The target, an ABM domain-containing protein from Pseudomonadota: MKMELFDARSVTDDKAIYLVNVVQVNEGAQDLAIEILEEAVSYVARTYSAFQWSRLIKSTDGKTVINQAQWSDQKQFESLFQDEEFLSRYRRLEEADTWEYHLYGVAEYITPETALQKVG

The starting binder, a 65-residue minibinder: SENESEEDRLRRAAVNIMMMIMSKGMPSAELIDENEKEILSVLKKKGFTEKEIEKAMKKLKKLLQ

Modelled complex:
């Protein structure tokens, strides 16, 4: 049944939250930051049923790493900020300068298919 | 939910505080103290009472020691 993907996107997109965490890192520290973040996110993935996926990204200029993630429940995500185990792992990022966290809902999907329809 | 229990509001305040201070550096009790005025100002605009904000700051500072 092909409807599986569409139904999942429709339902989870309405209630899903998307996280973007941009971490400023000292020059040369991107790989270390990724390693530490991967360990912290792995703890999160094992611990929280509302965690769905995460993608860790390095900027090409060496200045940032990004954690993009999707959660199916905002309350569980918010619990991270009072989770002592998560916080202790997160604070290992000694080479990080600042973090910027935002939660997002999808405003628009744009694809070649949807772009062709905008003429109407 | 009966929804907005005191615990739920405390959790939401703590998240907002952490997001603010993470933009400034590694979370710590000292960073919360240094930014107390901004934290109070911003969270009051988001609808938290001063009492709720102070309780959340106290809890976070304890966790971050």
């Amino acid at each position: 049944m092909k409807m599986e993907l569409f139904d999942a996107r429709s339902v989870t997109d309405d209630k899903a939250i998307y996280l973007v965490n941009v971490v400023q890192v000292n020059e040369g520290a991107q790989d270390l930051a990724i390693e530490i973040l991967e360990e912290a996110v792995s703890y999160v993935a094992r611990t929280y049923s509302a965690f769905q996926w995460s993608r860790l990204i390095k900027s090409t200029d060496g200045k940032t790493v990004i954690n993009q993630a999707q959660w199916s429940d905002q309350k569980q995500f918010e619990s991270l900020f009072q989770d002592e185990e998560f916080l202790s792992r997160y604070r290992r990022l000694e080479e990080a300068d600042t973090w910027e966290y935002h939660l997002y809902g999808v405003a628009e999907y744009i694809t070649p298919e949807t772009a062709l329809q905008k003429v109407g | 939910s009966e929804n907005e229990s005191e615990e739920d509001r405390l959790r939401r305040a703590a998240v907002n505080i952490m997001m603010m201070i993470m933009s400034k550096g590694m979370p710590s009790a000292e960073l919360i103290d240094e930014n107390e005025k901004e934290i109070l100002s911003v969270l009051k605009k988001k609808g938290f009472t001063e009492k709720e904000i102070e309780k959340a700051m106290k809890k976070l500072k304890k966790l971050l020691q």

The site on the target combined a helical surface with neighbouring strands. Lys75, Glu78 and Gln82 offered charged and polar groups, while Phe81, Tyr90, Trp99 and Tyr101 made an aromatic patch, flanked by Arg91. The starting binder laid its first helix across this surface, with further contacts from the following loop and the third helix. All the structures and binding outcomes described here were computed, and none was measured.

## Candidate 1: Ala14

Following the swap of binder Ala14 to Ile, the complex was predicted to bind better than the starting design. In the first helix, alanine had touched only the target's Gln82, whereas isoleucine reached Phe81 as well. The larger, branched hydrocarbon probably filled space that a methyl group left open. This candidate became the template, the best design so far and the one on which the next swaps were made.

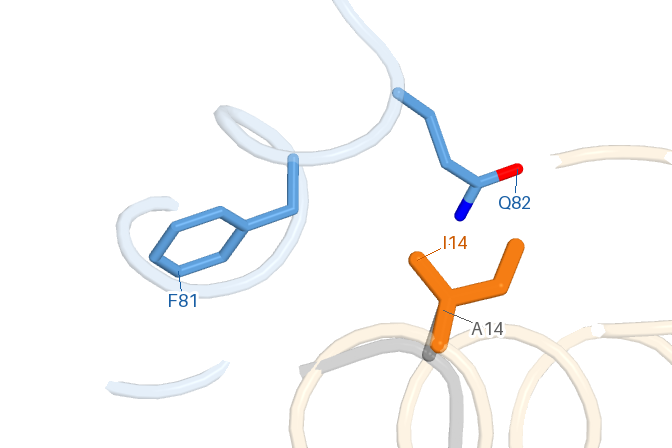
Binder Ala14 to Ile beside target Phe81 and Gln82, with the old side chain in gray, the new one in orange and target residues in blue. The close-ups each come from a single predicted structure, whose polar contacts are dashed; a bond that most other predictions lack is treated as absent in the text.

## Candidate 2: Pro27 and Leu64

Predicted affinity for binder Pro27 to Asp with Leu64 to Glu was severely compromised. In the template, the loop proline rested on target Trp99, and the third-helix leucine lay against target Arg91, to which it also made a backbone hydrogen bond. The candidate could not be placed reliably on the target. An acid near an arginine might look attractive, but both swaps replaced nonpolar packing with a charge that is costly to bury, and either could have been responsible. The template stayed as it was.

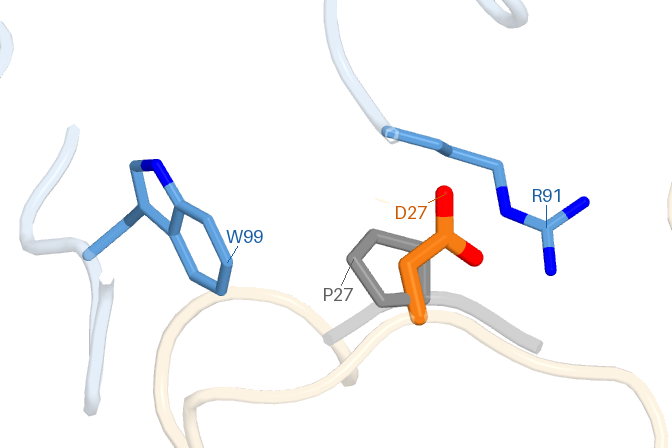
Binder Pro27 to Asp, laid onto the template's pose, with target Arg91 and Trp99.

## Candidate 3: Arg12 and Val15

The modelled effect of binder Arg12 to His with Val15 to Ala was improved target engagement relative to the template. Both positions lay in the first helix. Arginine had only grazed target Glu78, while histidine packed against it and formed a hydrogen bond. Alanine kept valine's contacts with target Glu78 and Phe81, and binder Met19 gained contacts with target Phe81 and Leu103.

A smaller residue at 15 may have let the helix settle closer, or histidine may have had a more suitable reach for the carboxylate. Their contributions could not be separated, and both entered the template.

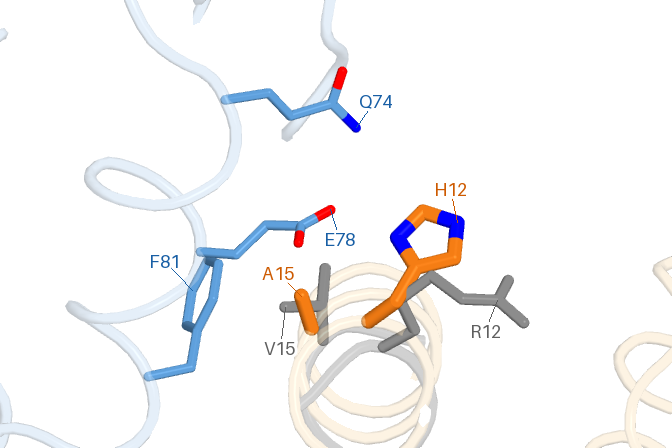
Binder Val15 to Ala and Arg12 to His, with target Gln74, Glu78 and Phe81.

## Candidate 4: Met22 and Ser23

After binder Met22 to Phe and Ser23 to Gln, the complex showed improved binding in the prediction. Near the end of the first helix, the template's methionine had touched target Tyr90 and Tyr101. Phenylalanine added target Phe81 and Trp99, along with a backbone-to-backbone hydrogen bond to Trp99. Gln23 also bonded through its backbone to that tryptophan, which serine had only brushed. Binder Met19 lost its contact with target Leu103.

A rigid, nonpolar ring plausibly suited the aromatic patch and steadied the backbone against the strand. However, Met22 and Ser23 had made these same contacts in the starting binder, so the contacts alone did not fully explain the gain. Both swaps were carried forward.

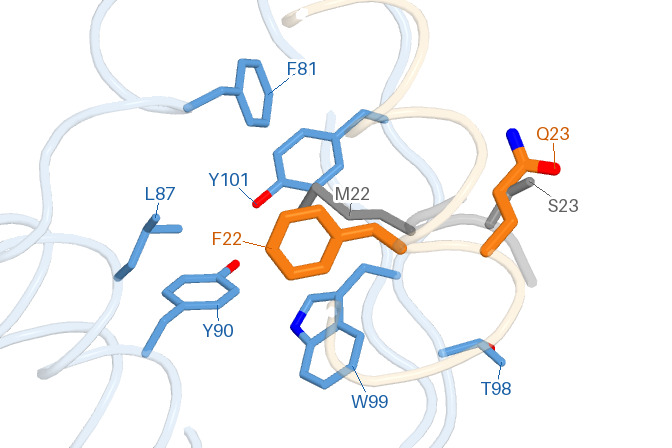
Binder Met22 to Phe and Ser23 to Gln, with target Phe81, Tyr90, Trp99 and Tyr101.

## Candidate 5: Arg11 and Leu60

For binder Arg11 to Lys with Leu60 to Phe, computed affinity fell far below the template's. Arg11, in the first helix, had formed a salt bridge with target Glu78 and packed against both it and Lys75, despite the latter's like charge. Leu60, in the third helix, had scarcely reached target Phe81. No dependable pose emerged. Lysine kept the charge but may have missed arginine's broad, hydrogen-bonding guanidinium group, or the added ring may have crowded the binder's helices. Neither swap was kept.

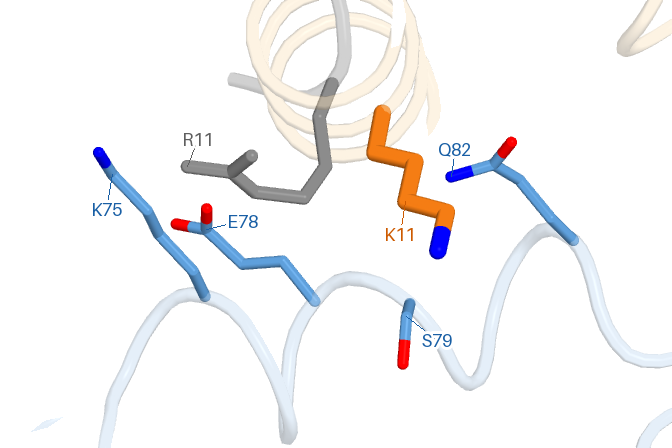
Binder Arg11 to Lys, with target Lys75, Glu78, Ser79 and Gln82.

## Candidate 6: His12 and Met18

Swapping binder His12 to Ser and Met18 to Gln greatly reduced predicted engagement. His12 had hydrogen-bonded to target Glu78, and Met18, further along the first helix, had lain against target Phe81 and Leu87. The candidate's position was too uncertain to read new contacts. Serine was perhaps too short to replace histidine, and glutamine brought a polar amide to a hydrophobic surface. The template was retained.

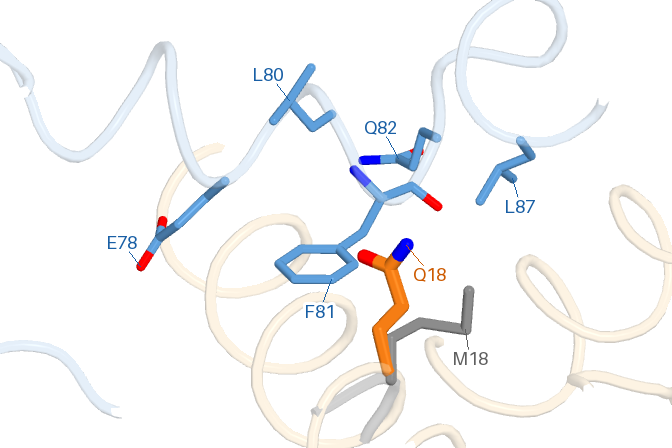
Binder Met18 to Gln, laid onto the template's pose, with target Glu78, Phe81, Gln82 and Leu87.

## Candidate 7: Ala15 and Phe22

Following binder Ala15 to Phe and Phe22 to Met, predicted binding was badly impaired. The new ring at 15 reached target Phe77 and Leu103 as well as Glu78 and Phe81, but the pose shifted. Methionine at 22 kept only target Tyr90 and Tyr101, without the backbone bond to Trp99. The salt bridge from binder Asp8 to target Lys75 disappeared, as did the packing of binder His12 on target Glu78 and of binder Leu63 on target Glu84.

Bulk at 15 may have levered the helix out of place, gaining local contacts at the expense of distant ones, though the swap at 22 could also have contributed. Both were dropped.

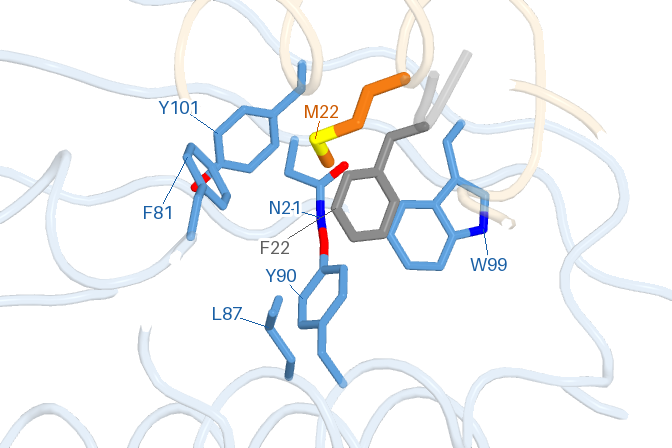
Binder Phe22 to Met, with target Phe81, Tyr90, Trp99 and Tyr101.

## Candidate 8: Glu54

Expected affinity for binder Glu54 to Leu was essentially unaltered. This third-helix position made no persistent contact with the target as either residue, which probably explained why exchanging a charge for a hydrocarbon mattered so little. The template kept its glutamate.

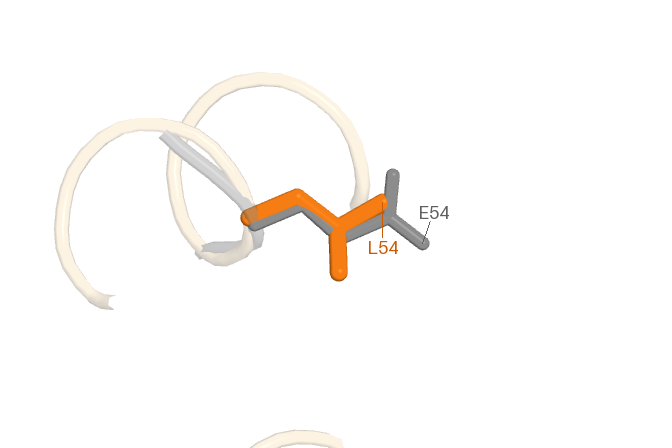
Binder Glu54 to Leu, with no target residue close enough to draw.

## Candidate 9: His12 and Ile14

The computed effect of binder His12 to Lys with Ile14 to Leu was weaker engagement than the template's. Lysine only skimmed target Glu78, giving up histidine's packing and hydrogen bond, while leucine still touched target Gln82 as isoleucine had. The visible loss was thus at 12, where lysine behaved like the original arginine, suggesting that opposite charge alone was not enough there. A cost from leucine's different branching could not be excluded. Neither swap was adopted.

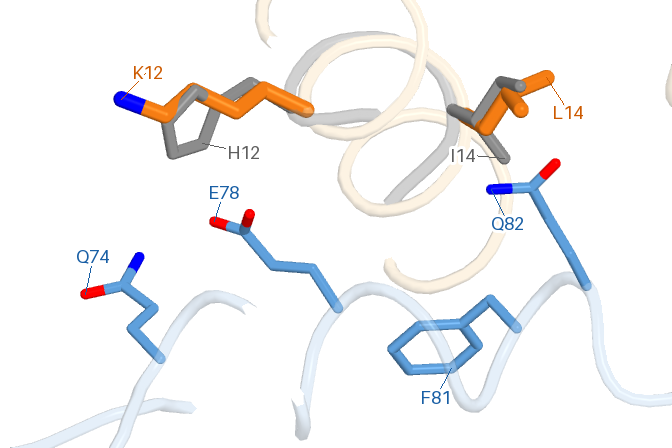
Binder Ile14 to Leu and His12 to Lys, with target Gln74, Glu78, Phe81 and Gln82.

## Candidate 10: Arg11 and Met26

With binder Arg11 to Val and Met26 to Thr, the complex was predicted to bind far more poorly. No convincing arrangement of the two chains was found. Valine could not reproduce arginine's salt bridge to target Glu78, and threonine was probably too short to match the loop methionine's packing on target Arg91 and Trp99. Either loss might have been decisive, and the template stood.

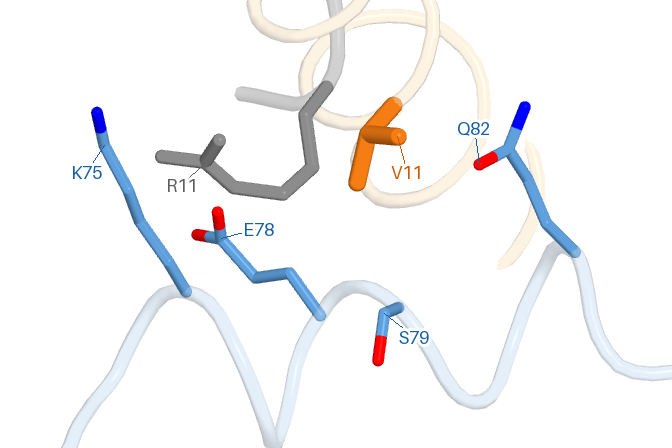
Binder Arg11 to Val, with target Lys75, Glu78, Ser79 and Gln82.

## Candidate 11: Arg11 and Phe22

Modelled affinity for binder Arg11 to Asp with Phe22 to His was heavily compromised. The candidate had no trustworthy pose. In the template's geometry, aspartate would have faced target Glu78 with a like charge where there had been a salt bridge. Histidine would have offered a smaller, more polar ring to the aromatic patch that phenylalanine had occupied. Both were plausible penalties, and neither swap went forward.

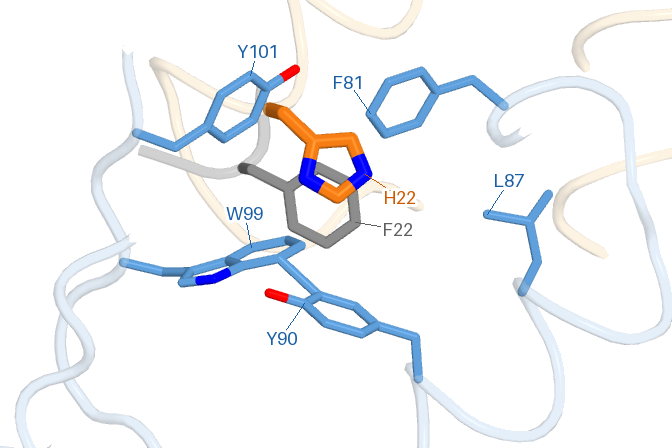
Binder Phe22 to His, with target Phe81, Tyr90, Trp99 and Tyr101.

## Candidate 12: Glu4

Swapping binder Glu4 to Asp left predicted engagement comparable to the template's. The residue sat in the loop before the first helix and had no lasting target contact before or after. Shortening it while keeping its charge apparently mattered little, and the template was unchanged.

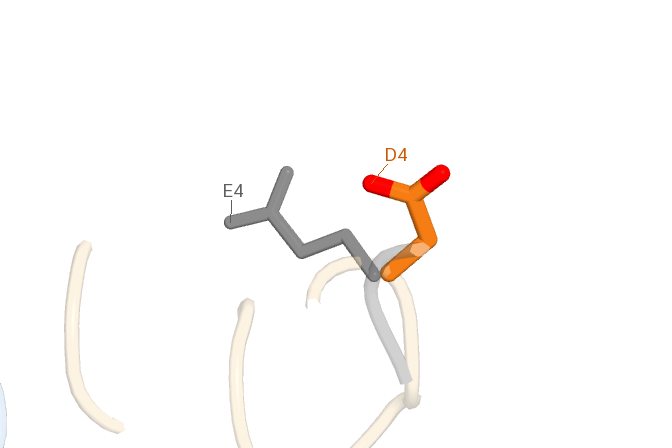
Binder Glu4 to Asp, with no target residue near enough to show.

## Candidate 13: Met18

Following binder Met18 to Tyr, the complex showed impaired binding in the model. Tyrosine touched target Phe81 and Leu87 just as methionine had. Binder Ile14 even regained a contact with target Phe81 that the template no longer made, and binder Met19 picked up target Phe77 and Leu103. However, binder Phe22 lost its packing on target Phe81 and its backbone bond to Trp99. The stiff, bulky ring seemed to disturb its neighbour one helical turn away, so the template kept methionine.

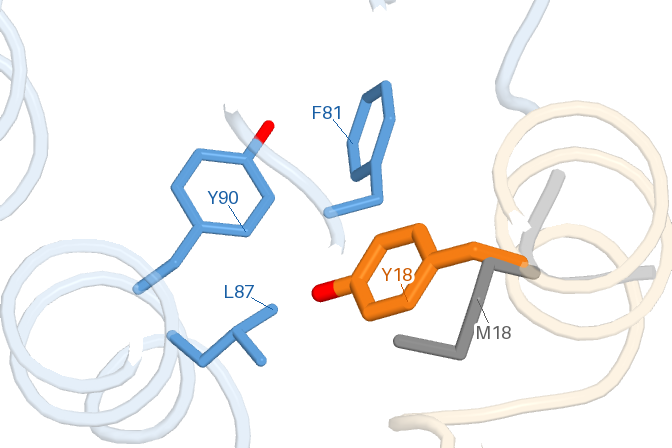
Binder Met18 to Tyr, with target Phe81, Leu87 and Tyr90.

## Candidate 14: Asp33

For binder Asp33 to Ser, predicted affinity was about the same as the template's. Neither residue at this second-helix position engaged the target steadily, so the charge presumably contributed little to the interface. The swap was not retained.

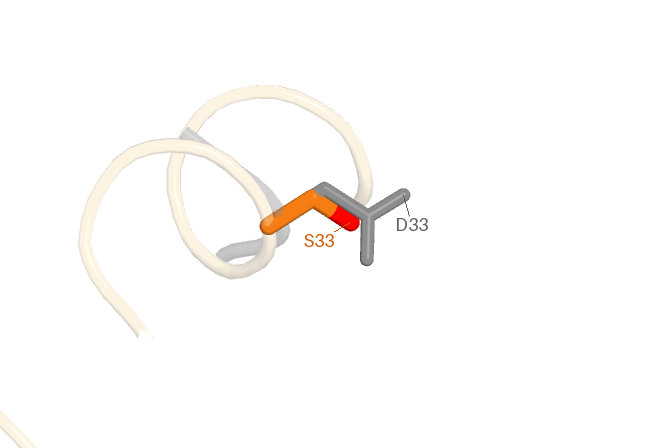
Binder Asp33 to Ser, with no target residue within drawing range.

## Candidate 15: His12 and Ala15

The modelled effect of binder His12 to Ser with Ala15 to Lys was sharply reduced engagement. The binder could not be positioned with any certainty. Serine probably forfeited histidine's hold on target Glu78. Lysine might in principle have paired with that glutamate, but it put a long, charged chain where a methyl group had fitted against target Glu78 and Phe81. Both swaps were discarded.

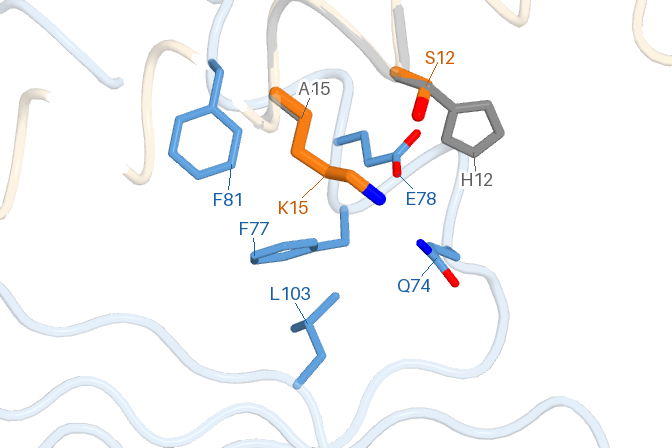
Binder Ala15 to Lys and His12 to Ser, laid onto the template's pose, with target Phe77, Glu78, Phe81 and Leu103.

## Candidate 16: Met19 and Phe22

After binder Met19 to Pro and Phe22 to Met, computed binding was much weaker. Proline kept the contact with target Tyr101 but lost Phe81. Methionine at 22 held target Trp99 and Tyr101, including the backbone bond to Trp99, but lost Phe81 and Tyr90. Binder Asp8 also lost its salt bridge to target Lys75, and binder His12 its packing on target Glu78.

New contacts from binder Ile14, Met26 and Pro27, to target Phe81, Leu93 and Arg91 respectively, did not compensate. Proline lacks the amide hydrogen that a helix uses for bonding and may have distorted it, adding to any cost of removing the ring. Neither swap was kept.

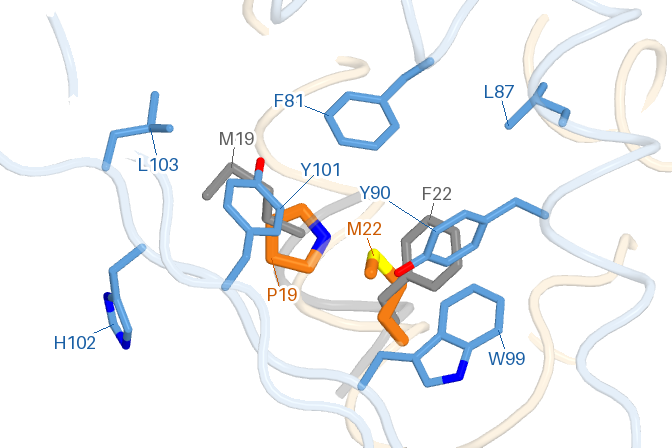
Binder Phe22 to Met and Met19 to Pro, with target Phe81, Tyr90, Trp99 and Tyr101.

## The resulting design

The best design was candidate 4, carrying Arg12 to His, Ala14 to Ile, Val15 to Ala, Met22 to Phe and Ser23 to Gln. It was predicted to bind far better than the starting binder, and its interface was modelled with confidence.

Its sequence: SENESEEDRLRHAIANIMMMIFQKGMPSAELIDENEKEILSVLKKKGFTEKEIEKAMKKLKKLLQ

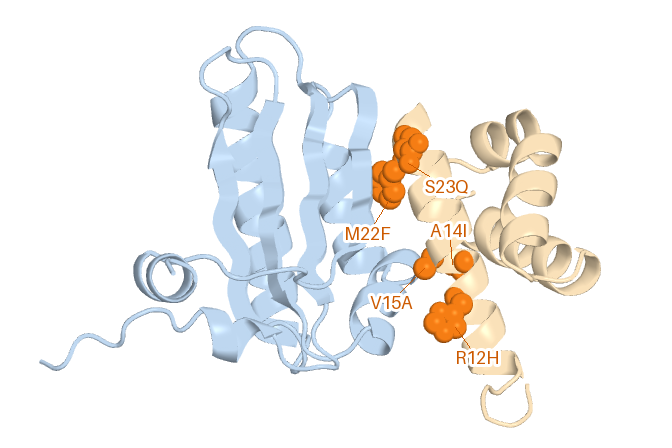
The whole final complex, with the target in pale blue, the binder in pale orange and side chains that differ from the start as orange spheres.

The predictions favoured a binder whose first helix met the target with polar residues at one end and hydrophobic ones further along. At the polar end, binder Asp8 paired with target Lys75, while binder Arg11 and His12 held target Glu78. In the middle, the preferred binder had branched isoleucine at 14, small alanine at 15 and flexible methionines at 18 and 19, arranged around target Phe81 and Gln82. Beyond these, a nonpolar ring at 22 occupied the aromatic patch, and the backbone at 22 and 23 bonded to target Trp99. Binder Met26 added packing on target Arg91 and Trp99, and binder Lys59 and Leu63 met target Gln82.

The predictions disfavoured candidates that replaced binder Arg11, His12 or Phe22, put bulk or charge at 15, tyrosine or glutamine at 18, proline at 19 or threonine at 26, or introduced acids at 27 and 64. Most of these lessons came from paired swaps, since only the gain from isoleucine at 14 and the cost of tyrosine at 18 were isolated. Swaps away from the interface, at 4, 33 and 54, made little difference. Overall, the predictions favoured keeping the polar and aromatic contacts seated together over adding contacts that displaced either.